# Nanobody edits at the surface of ribonuclease HII

The target is bacterial ribonuclease HII.

Target sequence: MKVIEQLLIQSGISPIAGVDEAGRGACAGPLVIAAVVLKDPFAPELAPVRDSKEISEGKREEVFELIESIASSISVVIVPAEEVDARGVHAANLDGMRRAVNGLDVIPAYVLTDGYAIEGLGLPNLAVWKGDQVVVSISAASVIAKVTRDRIMRQMDTEFPLYGFAGHKGYITAAHTQALNEHGPCAQHRQSFSNVAALIHKQ

Starting nanobody, numbered sequentially along the chain: QVQLVETGGGLVQPGGSLRLSCTASGFTISNYMMTWYRQAPGKQRELVAVIFRRPSITNYTDSVRGRFTISRDNTKNMVYLQMNSLKPEDTAVYYCNVAGSTSWGQGTQVTVSS

Predicted starting complex, target first:
């Protein structure tokens, strides 16, 4: 986390936006993208954000509240499963990232993303390998996207109670696969995903 | 006990406007991300709008973007949904909730008919 954000700021390149998504690999529910601008990526108060990988759901909620209180700007895009199917998950993710950056209330001087560069953004940007672990601005975006999506998936469980969405959040697990085999896909399943598409032919 | 009570629904012609209100009791909304959902006849509830604790951070489903505005007044413990340029497909029961909560109120009926 210390090298890329530090190098940019020392070169007079600020503000920096971090971008990440949640739910790209889920076979049900929305794709959520967040963009976050931090006032000072090196603030000591960000230690919980830097250490946010593999923490409990409750702890992640606390880190979310911290980010919400100290970030200069936050933008969130929620892409429903139907749109993911229509565009394809990769194209939907890239479009979601552009929309999230454009929704910030400041124009970033530079954008850092996890894994994929943002084509067609019109702003300097760089994809960072494991960026959610090494770039605090991306870590912050990752927490915002994940918690937002998890809240949506818990509420979705009340509308589609046969699948266990509150627990597995729409990801492929043994329990989710069993529910899909027993009940077939629901309206929130991504029909273009191979495990779901296979069941449509049988049902 | 925690309660959210939705009001402000009604019958309106296409192109009209309504303002929905959500009054919270038993807790303060200032600490929570708040949502509006809607349920059209024969359909499941769908997310319409989201507002963070910071009121400037909002998101909308595509079908309402530019027509609906979510807002909050933490001093009154209320969330609002201003609905403009209403269309027949906006006909639904509208529900307010804390993001992630699985407990639903009775909602408020909005009917848009020609």
């Amino acid at each position: 986390m210390k090298v890329i954000e530090q190098l940019l700021i020392q070169s007079g390149i600020s503000p920096i936006a971090g971008v990440d998504e949640a739910g790209r690999g889920a076979c049900a529910g929305p794709l959520v993208i967040a963009a976050v601008v931090l006032k000072d990526p090196f603030a000591p108060e960000l230690a919980p954000v830097r250490d946010s990988k593999e923490i409990s759901e409750g702890k992640r909620e606390e880190v979310f509240e911290l980010i919400e209180s100290i970030a200069s700007s936050i933008s969130v895009v929620i892409v429903p499963a139907e749109e993911v199917d229509a565009r394809g998950v990769h194209a939907a993710n890239l479009d979601g990232m552009r929309r999230a950056v454009n929704g910030l209330d400041v124009i970033p001087a530079y954008v850092l993303t996890d894994g994929y560069a943002i084509e067609g953004l019109g702003l300097p940007n760089l994809a960072v390998w494991k960026g959610d672990q090494v770039v605090v601005s991306i870590s912050a975006a990752s927490v915002i996207a994940k918690v937002t999506r998890d809240r949506i998936m818990r509420q979705m469980d009340t509308e589609f109670p046969l699948y266990g969405f509150a627990g597995h959040k729409g990801y492929i697990t043994a329990a989710h696969t069993q529910a899909l085999n027993e009940h077939g896909p629901c309206a929130q399943h991504r029909q273009s995903f191979s495990n779901v598409a296979a069941l449509i032919h049988k049902q | 006990q925690v309660q959210l009570v939705e009001t402000g629904g009604g019958l309106v012609q296409p192109g009209g406007s309504l303002r929905l209100s959500c009054t919270a009791s038993g807790f303060t909304i200032s600490n929570y991300m708040m949502t509006w959902y809607r349920q059209a006849p024969g359909k499941q509830r769908e997310l319409v709008a989201v507002i963070f604790r910071r009121p400037s951070i909002t998101n909308y489903t595509d079908s309402v973007r530019g027509r609906f505005t979510i807002s909050r007044d933490n001093t009154k413990n209320m969330v609002y949904l201003q609905m403009n340029s209403l269309k027949p497909e906006d006909t639904a029961v509208y529900y307010c909730n804390v993001a992630g909560s699985t407990s639903w109120g009775q909602g408020t009926q909005v009917t848009v008919s020609s």

All structures and binding effects here are computed, and only experiments could confirm them.

## CDR2 and CDR1

With the starting nanobody as the reference, what does F52->L do in CDR2?

Result: Predicted binding is much weaker. F52 packs against target F64, E68, V76 and I144, whereas the leucine variant has no reliable pose. A smaller, branched side chain probably cannot fill this largely hydrophobic site as a ring does.

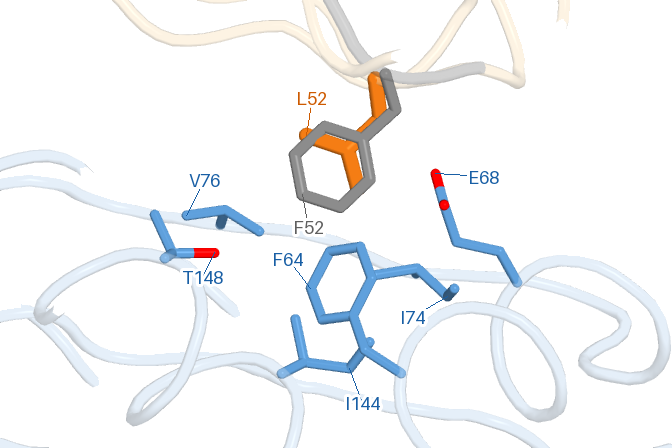
F52->L near target F64, E68, V76 and I144, with the old side chain gray, the new one orange and target residues blue. Throughout, dashed lines are the polar contacts of just the one model drawn; the text counts only contacts that most of the models share.

How does R53->H fare next door?

Result: Predicted affinity falls sharply. R53 lies against target E68 and hydrogen-bonds to it through its own backbone. The variant cannot be placed confidently; histidine may lack the reach and positive charge that suit this acidic spot.

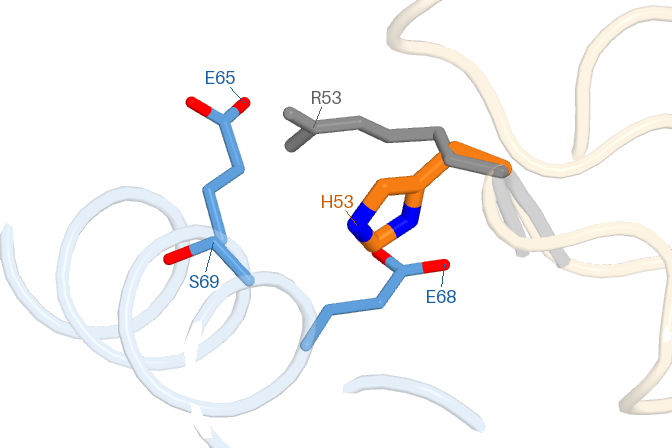
R53->H, overlaid on the reference pose, near target E65, E68 and S69.

What follows from V50->Y, also in CDR2?

Result: Predicted binding is reduced. V50 only grazes target I78, while tyrosine packs against both V76 and I78. However, binder M33 loses contact with target T148, so the bulky ring may disturb the surrounding fit.

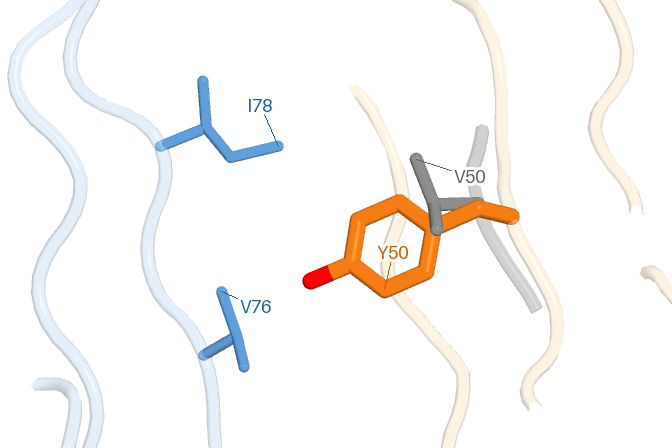
V50->Y beside target V76 and I78.

What is the effect of T35->D in CDR1?

Result: The edit is predicted to impair binding greatly. Threonine's faint contact with target Q155 becomes a hydrogen bond, and binder M33 again leaves target T148. One possibility is that shielding a charged group from water costs more than the bond repays.

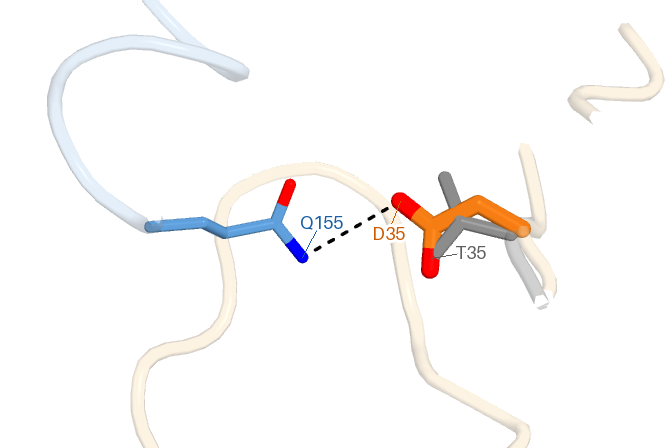
T35->D beside target Q155.

## CDR3 and the CDR2 arginines

What does G100->Y do in CDR3?

Result: Predicted affinity drops steeply. The G100 backbone hydrogen-bonds to target Q155, but the tyrosine variant finds no dependable pose. The loop may need glycine's small size or unusual backbone freedom.

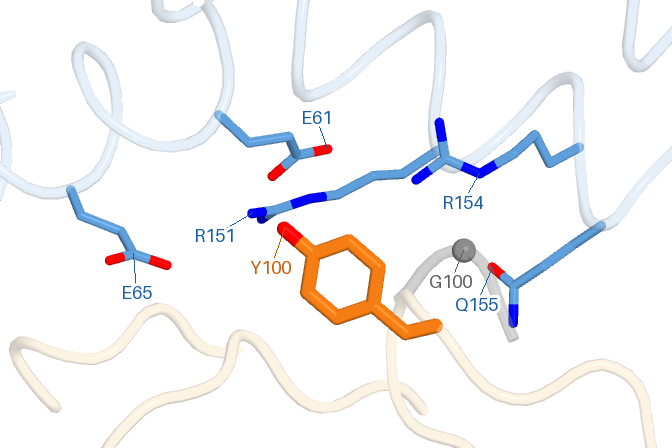
G100->Y, overlaid on the reference pose, near target R151, R154 and Q155.

Back in CDR2, how does R53->N compare?

Result: Predicted binding is far weaker. Arginine's contacts with target E68 give way to an uncertain pose. Like histidine, asparagine is shorter and lacks a dependable positive charge, which may explain the shared outcome.

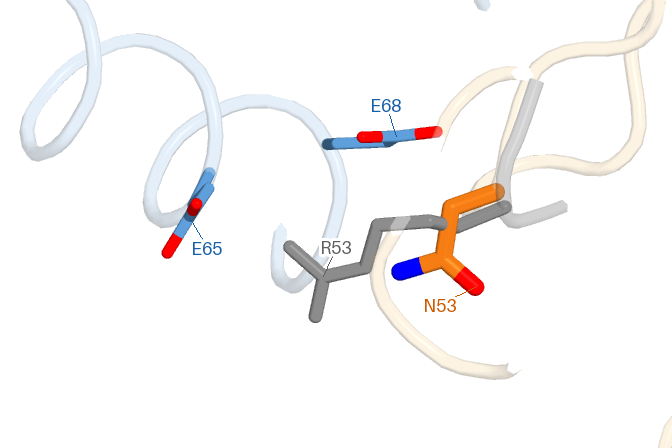
R53->N, overlaid on the reference pose, near target E65 and E68.

What happens with R53->H + R54->P?

Result: Predicted binding is greatly reduced. Both arginines contact target E68, and R54 also hydrogen-bonds to the backbone of target E68, A71 and S72. The variant has no trustworthy pose. Proline cannot donate such bonds, but its share is unknown, since R53->H alone already carries a large penalty.

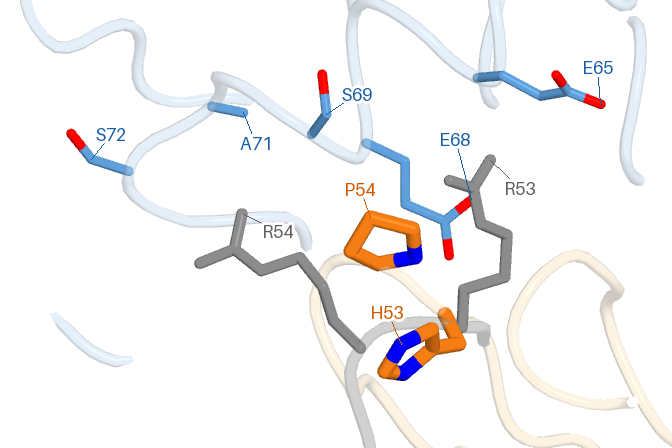
R53->H + R54->P, overlaid on the reference pose, near target E68, A71 and S72.

How does G100->S fare in CDR3?

Result: Predicted affinity falls a long way. With no confident placement, glycine's backbone bond to target Q155 cannot be traced in the variant. Serine is small, so the loop may need glycine's backbone geometry or have no room for any side chain.

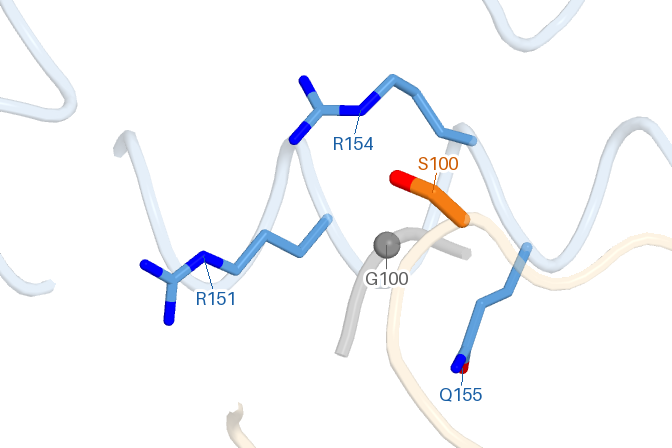
G100->S near target R151, R154 and Q155.

## Around target F64, E68 and I74

What does F52->Y do in CDR2?

Result: Predicted binding is improved, and this variant becomes the reference. The ring still packs against target F64 and V76, though not E68 or I144 in this model, and gains a hydrogen bond to target T148. Tyrosine plausibly suits a hydrophobic site with a polar partner at its edge.

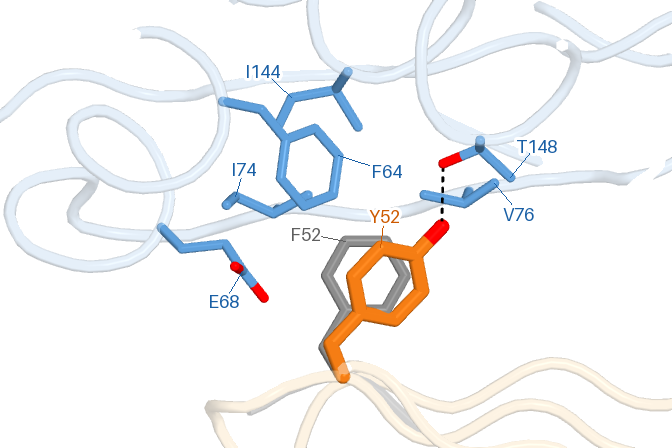
F52->Y among target F64, E68, V76, I144 and T148.

What comes of M33->Y + Y52->L, spanning CDR1 and CDR2?

Result: The pair is predicted to impair binding severely. In the reference, M33 rests on target R151 and Y52 engages target F64, V76 and T148; the variant's placement is unresolved. Losing the ring could be enough, given F52->L, so M33->Y cannot be judged separately.

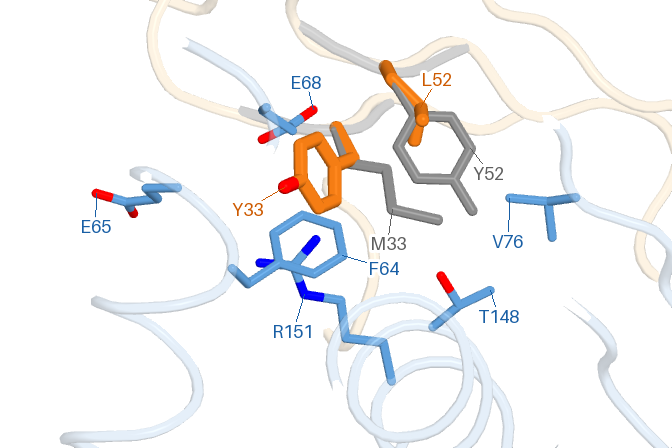
M33->Y + Y52->L, overlaid on the reference pose, near target F64, V76, T148 and R151.

How does R54->Q affect CDR2?

Result: Predicted binding is weaker. In the current reference, R54 hydrogen-bonds to the backbone of target A71, whereas glutamine bonds to that of target E68. A long, positive side chain may suit these backbone carbonyls better than a neutral amide.

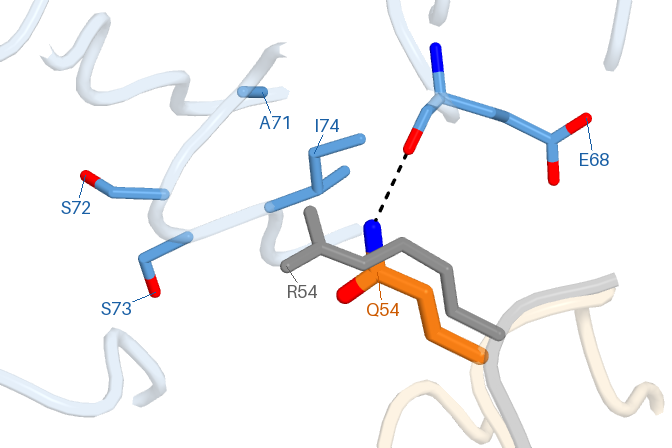
R54->Q near target E68, A71 and S72.

What about R53->K + S56->I in the same loop?

Result: Predicted affinity falls markedly. R53 contacts target E68 and S56 just brushes target D105, but the variant yields no credible pose. Keeping a positive charge does not preserve the fit here, although either lysine's different tip or the hydrophobic isoleucine could be responsible.

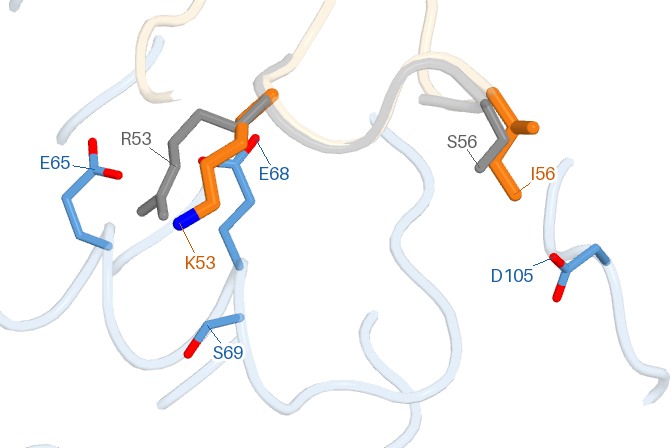
R53->K + S56->I near target E65, E68 and D105.

How does T35->S + I57->V, in CDR1 and CDR2, compare?

Result: Predicted binding is much reduced. Serine skims target Q155 as threonine does, and valine keeps isoleucine's contact with target I74. Binder N59 even gains packing on target V77 and a hydrogen bond to the target I78 backbone. These contacts do not explain the loss, and neither edit is isolated.

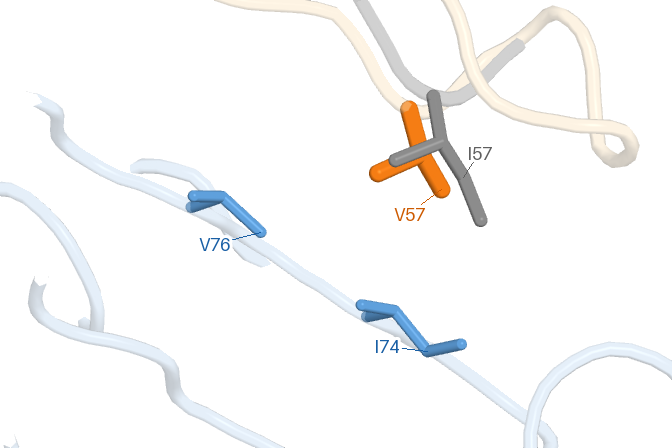
I57->V beside target I74 and V76.

What follows from I57->E + V98->S, in CDR2 and CDR3?

Result: Predicted binding is far weaker. I57 packs against target I74 and the V98 backbone bonds to target Q155, while the variant cannot be positioned reliably. Glutamate seems a poor partner for a hydrophobic residue, but serine could also unsettle CDR3.

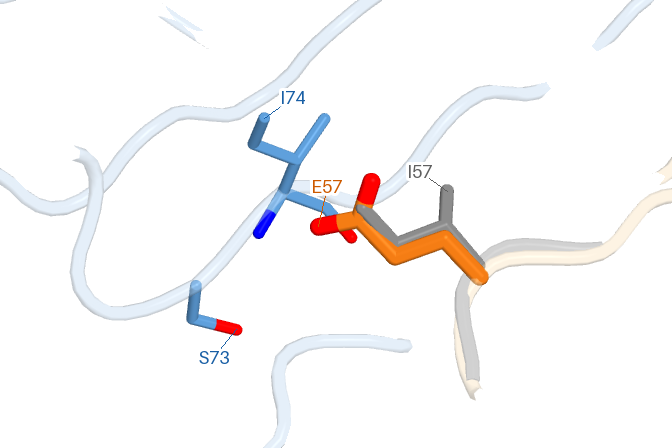
I57->E, overlaid on the reference pose, near target S73 and I74.

## Target V76 to I78 and the Q155 helix

What does V50->I do in CDR2?

Result: Predicted affinity rises, and the edit joins F52->Y in the reference. Isoleucine keeps valine's light touch on target I78 and also just reaches target I152. One extra carbon may fill a hydrophobic gap without the disturbance suspected for tyrosine.

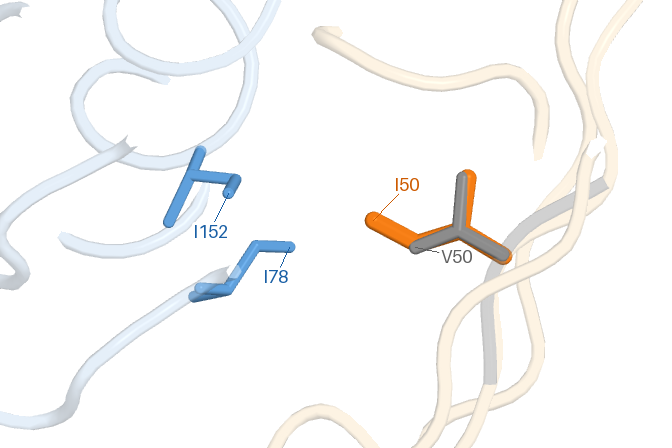
V50->I near target I78 and I152.

How does N31->K + N59->L, in CDR1 and CDR2, fare?

Result: The pair is predicted to improve binding, and both edits enter the reference. Binder position 31 has no lasting target contact before or after. N59 hydrogen-bonds to the target V76 backbone and packs on target I78; leucine gives up the bond and packs on both. Binder I50 also settles against target I152. Better hydrophobic packing is a plausible cause, but neither edit is tested alone.

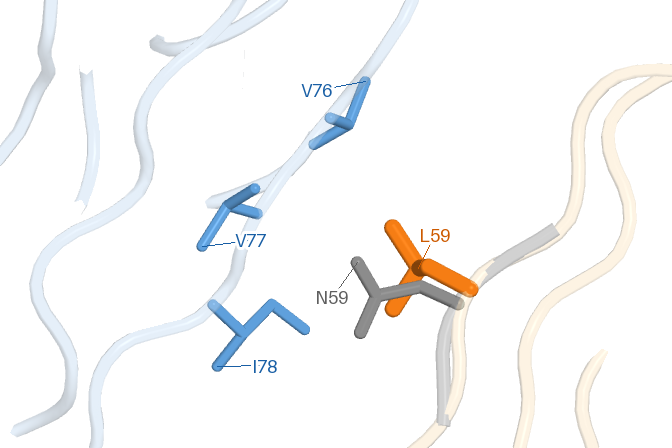
N59->L beside target V76, V77 and I78.

What is the effect of S101->E in CDR3?

Result: Predicted binding is essentially unchanged, so the reference keeps S101. Both residues hydrogen-bond to target Q155 through their backbone, which probably explains why the side chain matters little.

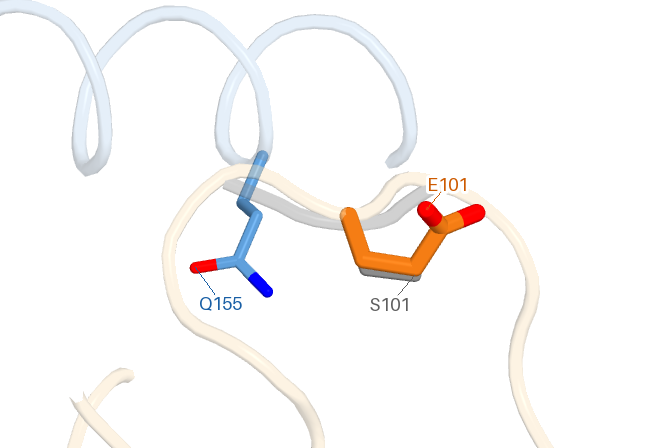
S101->E beside target Q155.

## What the target wants

The best design carries N31->K + V50->I + F52->Y + N59->L, and its predicted binding is much stronger than that of the starting nanobody.

Final sequence: QVQLVETGGGLVQPGGSLRLSCTASGFTISKYMMTWYRQAPGKQRELVAIIYRRPSITLYTDSVRGRFTISRDNTKNMVYLQMNSLKPEDTAVYYCNVAGSTSWGQGTQVTVSS

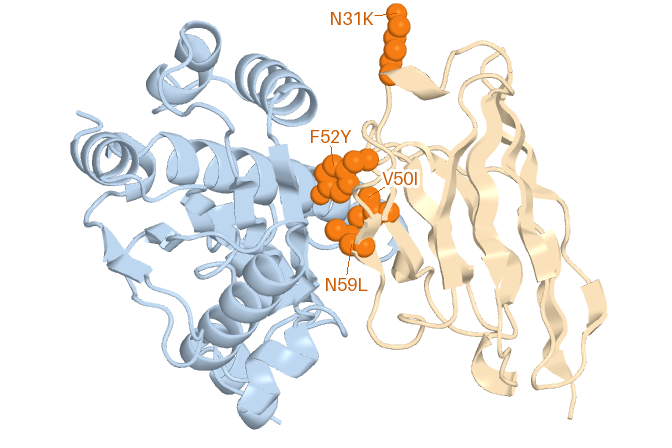
The final complex, with the target pale blue, the binder pale orange and side chains that differ from the start as orange spheres.

The predictions favor a closely fitted hydrophobic face on CDR2. Binder position 52 does best with tyrosine, packing on target F64, E68 and V76 in the final model and hydrogen-bonding to target T148. Aliphatic binder residues surround it: I50 on target I152, I57 on target I74, and L59 on target V76 and I78.

Arginine is favored at binder positions 53 and 54. In the final model, R53 forms a salt bridge with target E65 and contacts E68, while R54 bonds to the target backbone at E68, A71 and S72.

Target Q155 accepts or donates hydrogen bonds with binder Y37 and the backbone of binder V98, G100 and S101. Glycine is favored at 100, while 101 tolerates glutamate. Framework contacts, including binder R45 with target E159 and binder W104 with target Q155 and T158, persist but are untested.

The predictions argue against leucine at binder position 52, tyrosine at 50, aspartate at 35, and replacing either CDR2 arginine or G100. An added contact or hydrogen bond is not enough unless the side chain also suits its surroundings.